# A nanobody against an Imm26 family immunity protein

The starting design is a 118-residue nanobody that sits with all three CDR loops against its target, an Imm26 family immunity protein from Gammaproteobacteria.

Target sequence: MPLKYKLGDIVKIRLSKAKLTYGQILNDASIRIFNTVSDSEVEIKVLEHTAIIFYSGVFDTCIVNGEWPIAGNLPFKNEEDSWAPPKYIQDVIHPEKFRIYHKGEMTSATKEQVSGLEKQVMRKPGELIKVLNTMFK

Starting nanobody: QVKLEESGGGLVQAGGSLRLSCAASGRLSGILRLGWFRQTPGKERELVAAIFIRTEYLHYADSVKGRFTISRDNAKSTVYLQMNSLKPEDTAVYYCAALDFETQEEYWGPGTQVTVSS

This is the structural model for those sequences.
């Protein structure tokens, strides 16, 4: 049976046999990753004071199947923190055309307006783990 | 493909109420956000209210908080916007919109006019 989850839920992500990290579920099919890696479980309260190292869109297959078990829930300090930062989308057919996604809205944008933004990417869980293993080397 | 059809618009006096409905049909897998936008002549569409399907989070523009309520029929692909305490500045064409986060495609209904007389 697929597990349910909600905004602010903390998921435990096993990166390898010896490495764990944690993510927090955001509003827009996204997860933010705490800047921590350990060989054992971390008390959730510690994560309130842990910086965020990465934001990504993620398919929720490992959340709903329990491979990334829910370890708790933490509130956001601000409503703004419950959203991914602004991300850009470059049109595949017309690569001079850009959009910015933020907080459920898509707006047309110029190349100059998307400067400094990260690209919007939806990752499969395995793809996200590969990125995180590179970042936590 | 996703099809969206709005209903429930009309003319109402200031202080009155309207309930908009949006029926969504077609391939709905991958839809992560259903919501309402509005547009007045000469301005860009603005988000009014949205429901994020995965978390069931309800998001509202500041201008409508406390007056508008978005809801969804869990058994059906229908989204509602209950608009109370309407003001003349709420006059606009209201659009139902869906965002497919996997393909990053947006789907829009044809719109329904809401007119609030003073």
């Amino acid at each position: 049976m697929p597990l349910k989850y909600k905004l602010g839920d903390i998921v435990k992500i096993r990166l390898s046999k010896a490495k764990l990290t944690y993510g927090q579920i955001l509003n827009d099919a996204s997860i933010r990753i705490f800047n921590t890696v350990s060989d054992s479980e971390v008390e959730i309260k510690v994560l309130e004071h842990t910086a965020i190292i990465f934001y990504s869109g993620v398919f929720d297959t490992c959340i709903v199947n329990g491979e990334w078990p829910i370890a708790g829930n933490l509130p956001f300090k601000n409503e703004e923190d419950s959203w991914a930062p602004p991300k850009y989308i470059q049109d595949v057919i017309h690569p001079e055309k850009f959009r910015i996604y933020h907080k459920g809205e898509m707006t047309s944008a110029t190349k100059e307006q998307v400067s400094g933004l990260e690209k919007q990417v939806m990752r499969k869980p395995g793809e996200l783990i590969k990125v995180l293993n590179t970042m936590f080397k | 493909q996703v099809k969206l059809e709005e209903s429930g618009g009309g003319l109402v006096q200031a202080g009155g109420s309207l309930r908009l409905s949006c029926a969504a049909s077609g391939r709905l897998s991958g839809i992560l956000r259903l919501g309402w936008f509005r547009q007045t002549p000469g301005k860009e569409r603005e988000l009014v209210a949205a429901i994020f399907i995965r978390t069931e989070y309800l998001h509202y523009a500041d201008s409508v908080k406390g007056r508008f309520t978005i809801s969804r029929d869990n058994a059906k692909s229908t989204v509602y916007l209950q608009m109370n305490s309407l003001k003349p500045e709420d006059t606009a064409v209201y659009y139902c919109a869906a965002l497919d986060f996997e393909t990053q495609e947006e789907y829009w209904g044809p719109g329904t006019q809401v007119t609030v007389s003073s």

Numbering runs sequentially along each chain, without an antibody scheme. Nothing here is assayed: every structure and effect on binding is a model's prediction.

CDR1 touches target A29 and G104. CDR2 spreads from target Y5 and L7 across to W83, while CDR3 meets target F59, I89, Y101 and M106. Each candidate carries edits to the nanobody and is compared with the reference, the best design so far.

## CDR2 and its neighbouring loops

How would you characterise the binding outcome of F52->L?

Result: Greatly impaired binding is predicted. In CDR2, F52 lies against target W83 and G104, and with leucine the model cannot place the nanobody reliably. Leucine is hydrophobic too, so the ring's size and flatness probably matter.

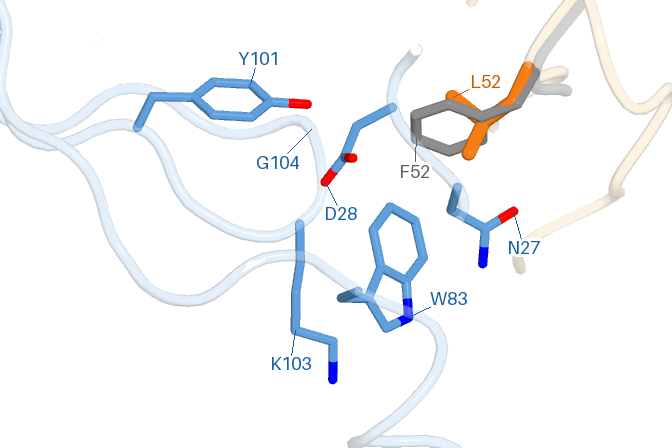
F52->L near target W83 and G104, with the old side chain gray, the new one orange and target residues blue. In every panel, a dashed line is a polar contact in that particular model; a bond that most other predictions lack is treated as absent in the text.

After L34->Y/T55->V/Q104->F, how well does this nanobody bind?

Result: Better than before, by prediction, and this candidate becomes the reference. In CDR3, F104 keeps glutamine's contact with target I89 and its backbone hydrogen bond to target R99, and adds target Y101, M106 and Q120. A ring plausibly suits this largely hydrophobic patch.

In CDR2, V55 trades target L7 for Y5, K6 and N27, while nearby R54 gains hydrogen bonds. CDR1 position 34 has no lasting target contact either way. No edit can take sole credit.

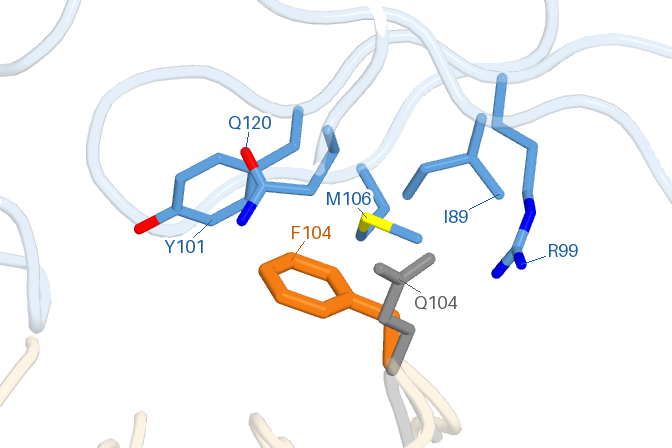
Q104->F among target I89, R99, Y101, M106 and Q120.

Would swapping the reference for R54->P/H59->S/F101->L improve our hit?

Result: No, a large predicted setback. Proline cannot donate R54's hydrogen bonds to target Y5 and the backbone of A29 and V58, and it touches only Y5. S59 loses histidine's contact with target W83, and L101 in CDR3 loses target A29. The whole nanobody also shifts, so the cost cannot be divided among the edits.

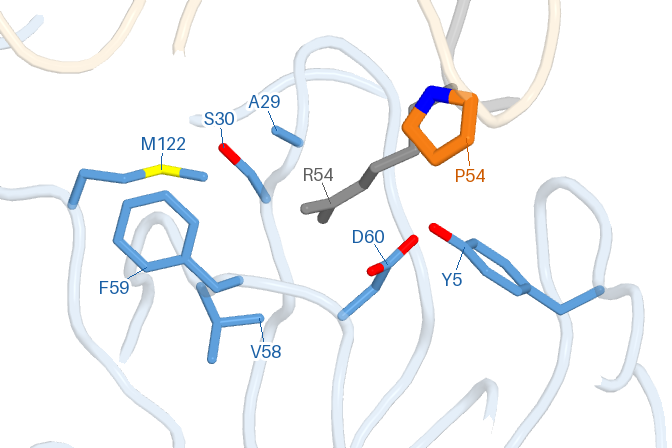
R54->P near target Y5, A29, V58 and D60.

## CDR3 beside target Y101 and M106

What is the binding outcome of L99->R?

Result: Severely impaired binding is expected. L99 rests against the ring of target Y101, and the arginine candidate finds no dependable placement. A long, charged side chain may be hard to fit into this hydrophobic contact.

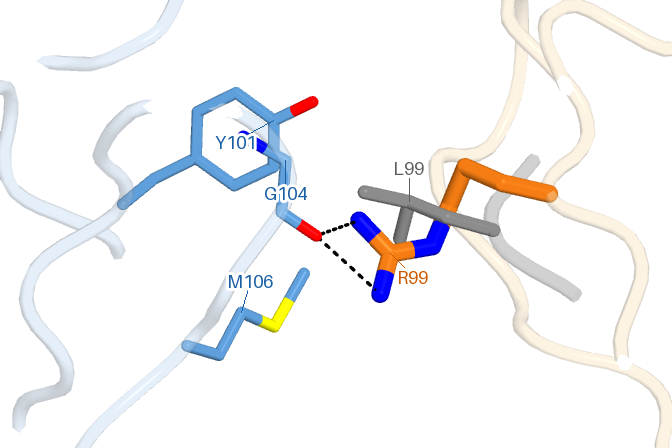
L99->R near target Y101, G104 and M106.

After E106->L, how well does the nanobody bind?

Result: Probably far less well than before. E106 only grazes target M106, and leucine might seem a natural partner for methionine, yet the modelled complex becomes uncertain. That light contact does not explain so large a loss.

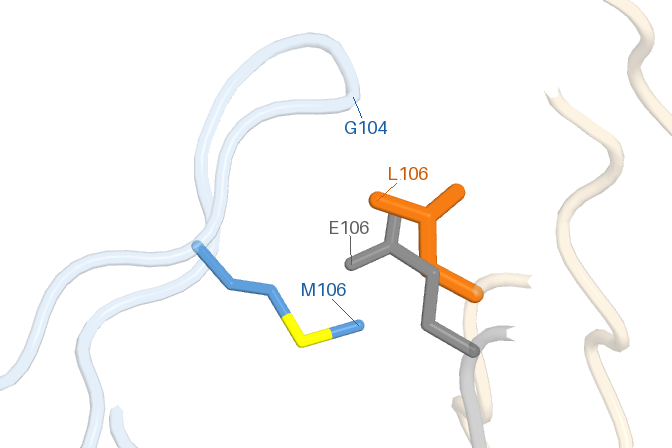
E106->L beside target G104 and M106.

## CDR1 and CDR2 along the target's loops

Would replacing the reference with Y57->D give a better binder?

Result: No, the model predicts a major setback. In CDR2, Y57 lies against target L7, N27 and W83 and hydrogen-bonds to E79. Aspartate keeps only N27, now with a hydrogen bond. That seems a poor exchange for the ring's surface, and an acid is an unlikely partner for target E79.

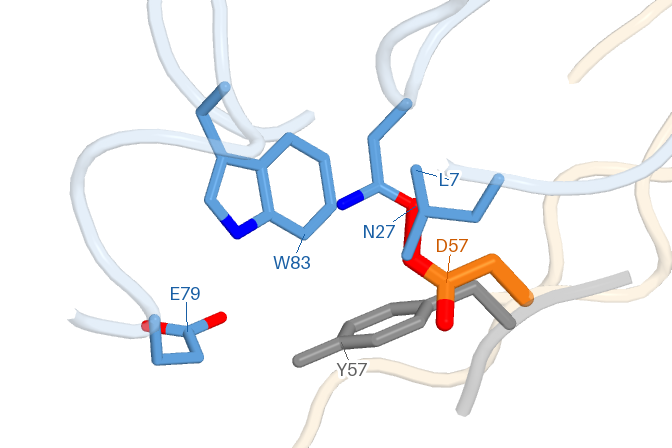
Y57->D among target L7, N27, E79 and W83.

How would you describe the outcome of L32->A/V55->Y/E102->R?

Result: Heavily impaired binding, as computed. In the reference, L32 brushes target A29, V55 sits against target Y5, K6 and N27, and E102 touches target F59. The candidate has no trustworthy placement. Crowding by tyrosine or the reversed charge in CDR3 could contribute, but neither is tested alone.

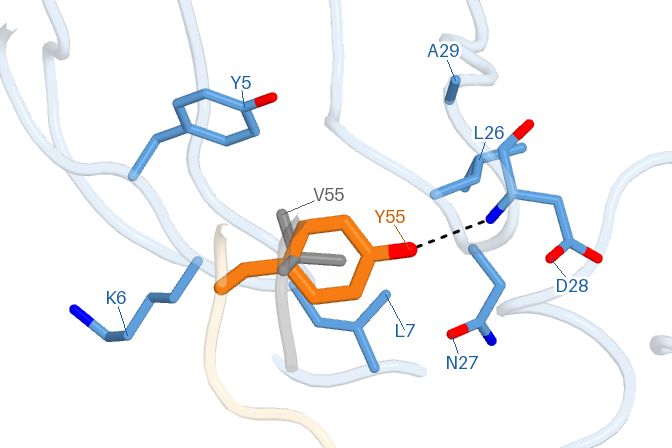
V55->Y near target Y5, K6, L7 and N27.

After R33->L/F52->D/F101->P, how well does the nanobody bind?

Result: Probably much less well, with no clear bound arrangement. Leucine cannot supply R33's side-chain hydrogen bonding near target G104. Aspartate puts an acid where F52 meets target D28 and W83, and proline removes the ring that touches target D28, A29 and Y101. Any of these could be costly.

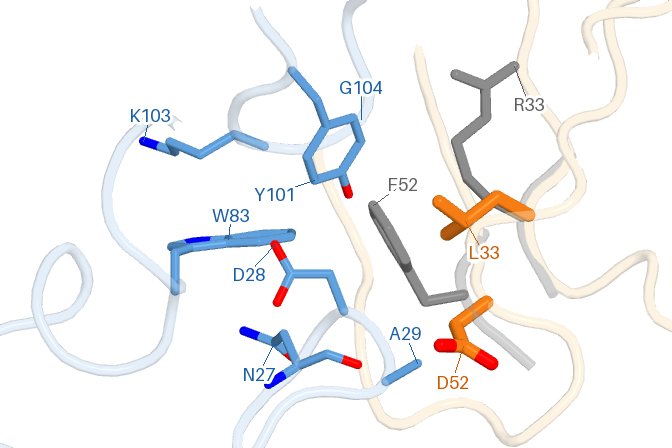
F52->D/R33->L laid onto the reference's pose, near target D28, W83 and G104.

Would swapping in L32->M/R33->H/V55->M improve our hit?

Result: No, a steep predicted setback, and the docking becomes unreliable. Histidine may be too short to match R33's hydrogen bond to the backbone of target G104. The flexible methionines replace branched side chains beside target A29 and Y5, so the cause remains open.

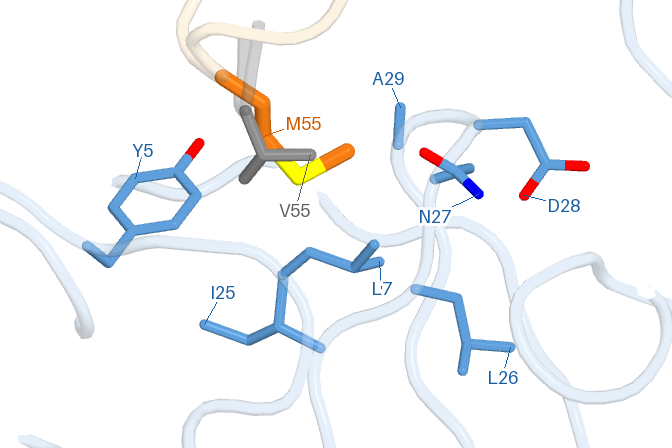
V55->M near target Y5, L7 and N27.

How would you characterise the outcome of F52->H?

Result: Sharply impaired binding is predicted. Histidine keeps a ring where F52 meets target D28, W83 and G104, but the model settles on no convincing complex. Together with the leucine result, this suggests a need for a ring that is both large and nonpolar.

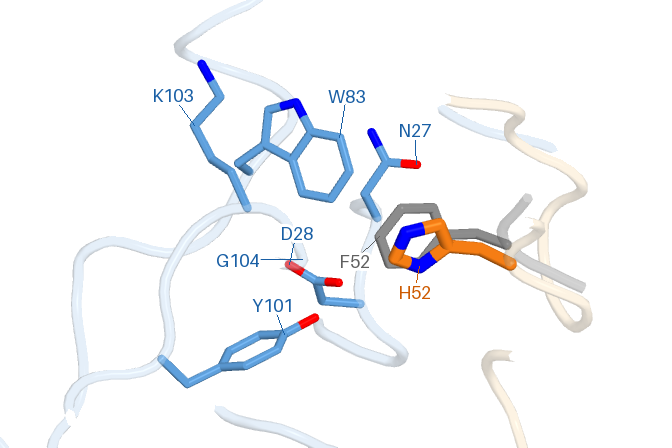
F52->H near target D28, W83 and G104.

After R33->Q, how well does the nanobody bind?

Result: Probably less well than before. Glutamine keeps the hydrogen bond to target G104's backbone and adds one to target Y101. Elsewhere, R54 gains a salt bridge to target D60, and F104 exchanges target Y101 for M122. These contacts do not readily explain the decline, though arginine's length or charge may matter.

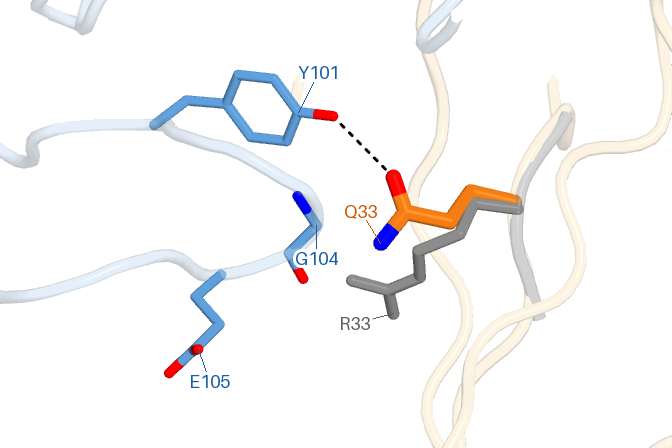
R33->Q beside target Y101, G104 and E105.

Would L32->I/R33->T/R54->M be an improvement on the reference?

Result: No, a large setback is expected, and the nanobody's position is left in doubt. Isoleucine reshapes a light contact with target A29, while threonine and methionine remove the arginines that hydrogen-bond to the target's backbone. Losing those donors is a plausible cause, though not an isolated one.

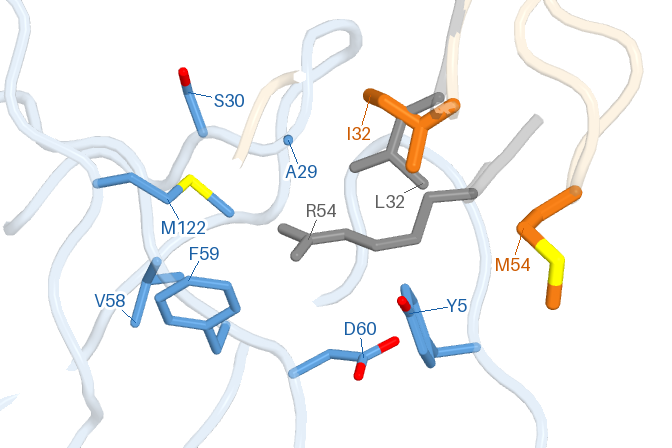
R54->M/L32->I laid onto the reference's pose, near target Y5, A29, V58 and D60.

What is the binding outcome of Y57->M/L99->S/F101->L?

Result: Greatly impaired binding is predicted, with no credible placement. Methionine lacks the hydroxyl that Y57 offers target E79 and the ring it lays against target W83. Serine and leucine both shrink CDR3 side chains that touch target Y101. The combined loss of surface may be too much.

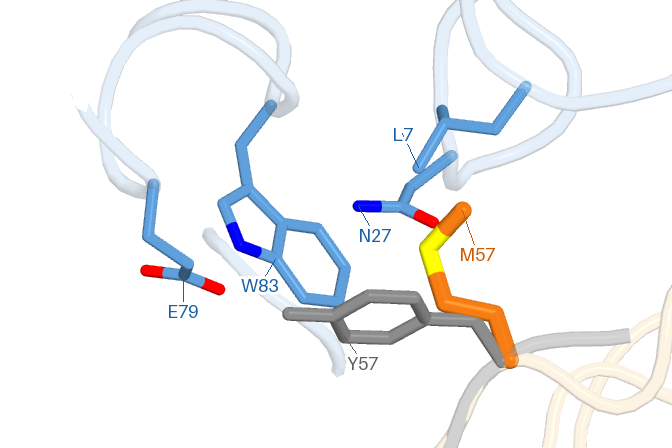
Y57->M laid onto the reference's pose, among target L7, N27, E79 and W83.

## CDR3 and the edge of CDR2

After F101->K, how well does the nanobody bind?

Result: Probably better than before, so this edit joins the reference. The phenylalanine touches target D28, A29 and Y101, whereas lysine lies against target F59. L32 now settles against target D28 and A29, although F104 loses its backbone hydrogen bond to target R99.

Removing the ring may make room for CDR1. A positive charge could also suit the neighbourhood of target D28 and D60, but no salt bridge from the lysine appears.

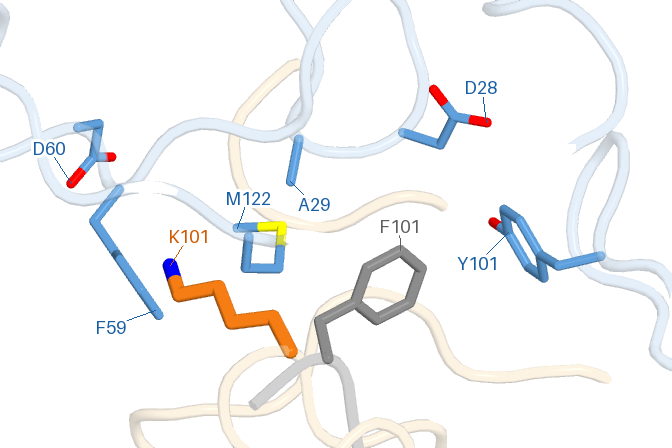
F101->K among target D28, A29, F59, D60 and Y101.

Would swapping the reference for V55->T/L58->P/E106->Q improve our hit?

Result: No, a predicted setback. T55 gains a hydrogen bond to target N27 but loses valine's contact with target Y5, and Q106 loosens against target M106. F52 and H59 pick up target K103. Position 58 has no lasting target contact before or after, though proline could distort CDR2. The edits' shares cannot be separated.

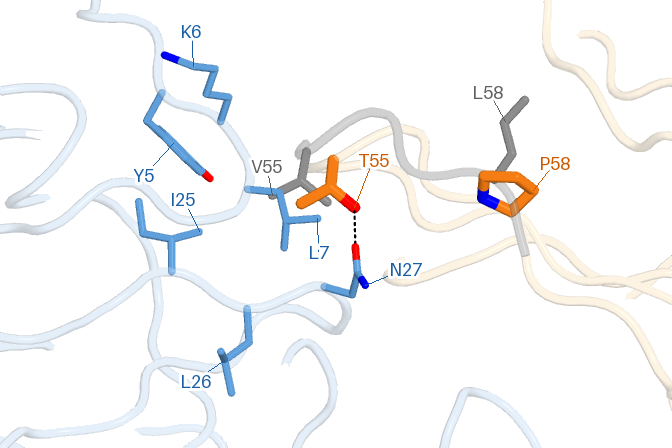
V55->T/L58->P near target Y5, L7 and N27.

How would you characterise the outcome of E106->P?

Result: Severely impaired binding, as modelled. E106 rests against target M106, and with proline the complex cannot be placed with confidence. Since leucine also fares badly, glutamate's polarity or its role in shaping CDR3 may matter more than the contact itself.

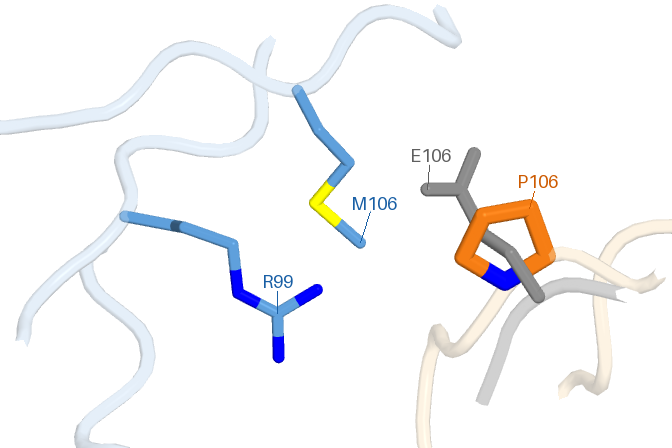
E106->P near target R99 and M106.

## The whole interface

The best design carries L34->Y/T55->V/F101->K/Q104->F. It is predicted to bind far better than the starting design, and its interface is modelled with confidence.

Final nanobody: QVKLEESGGGLVQAGGSLRLSCAASGRLSGILRYGWFRQTPGKERELVAAIFIRVEYLHYADSVKGRFTISRDNAKSTVYLQMNSLKPEDTAVYYCAALDKETFEEYWGPGTQVTVSS

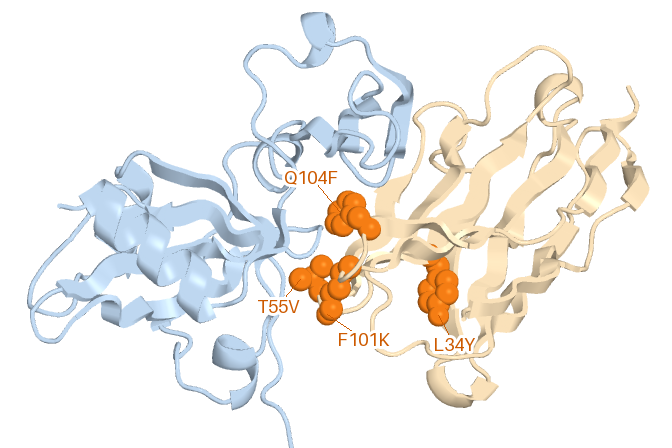
The final complex, with the target pale blue, the nanobody pale orange and side chains that differ from the start as orange spheres.

What does this target want from a binder? The predictions favor large aromatics in CDR2: F52 against target W83 and G104, and Y57 against target L7 and W83 with its hydroxyl toward E79. They favor arginine at CDR1 position 33, by target G104's backbone. In CDR3, they favor leucine at 99 against target Y101, lysine over phenylalanine at 101 beside target F59, and glutamate at 106 by target M106.

With weaker support, because these positions change only alongside others, they favor R54 and compact V55 near target Y5, and aromatic F104 against target I89 and Y101.

The predictions argue against smaller or more polar replacements for the CDR2 rings, arginine at nanobody position 99, and leucine or proline at 106. They also caution against choosing an edit just for a new hydrogen bond, since several candidates gain one and still fare worse.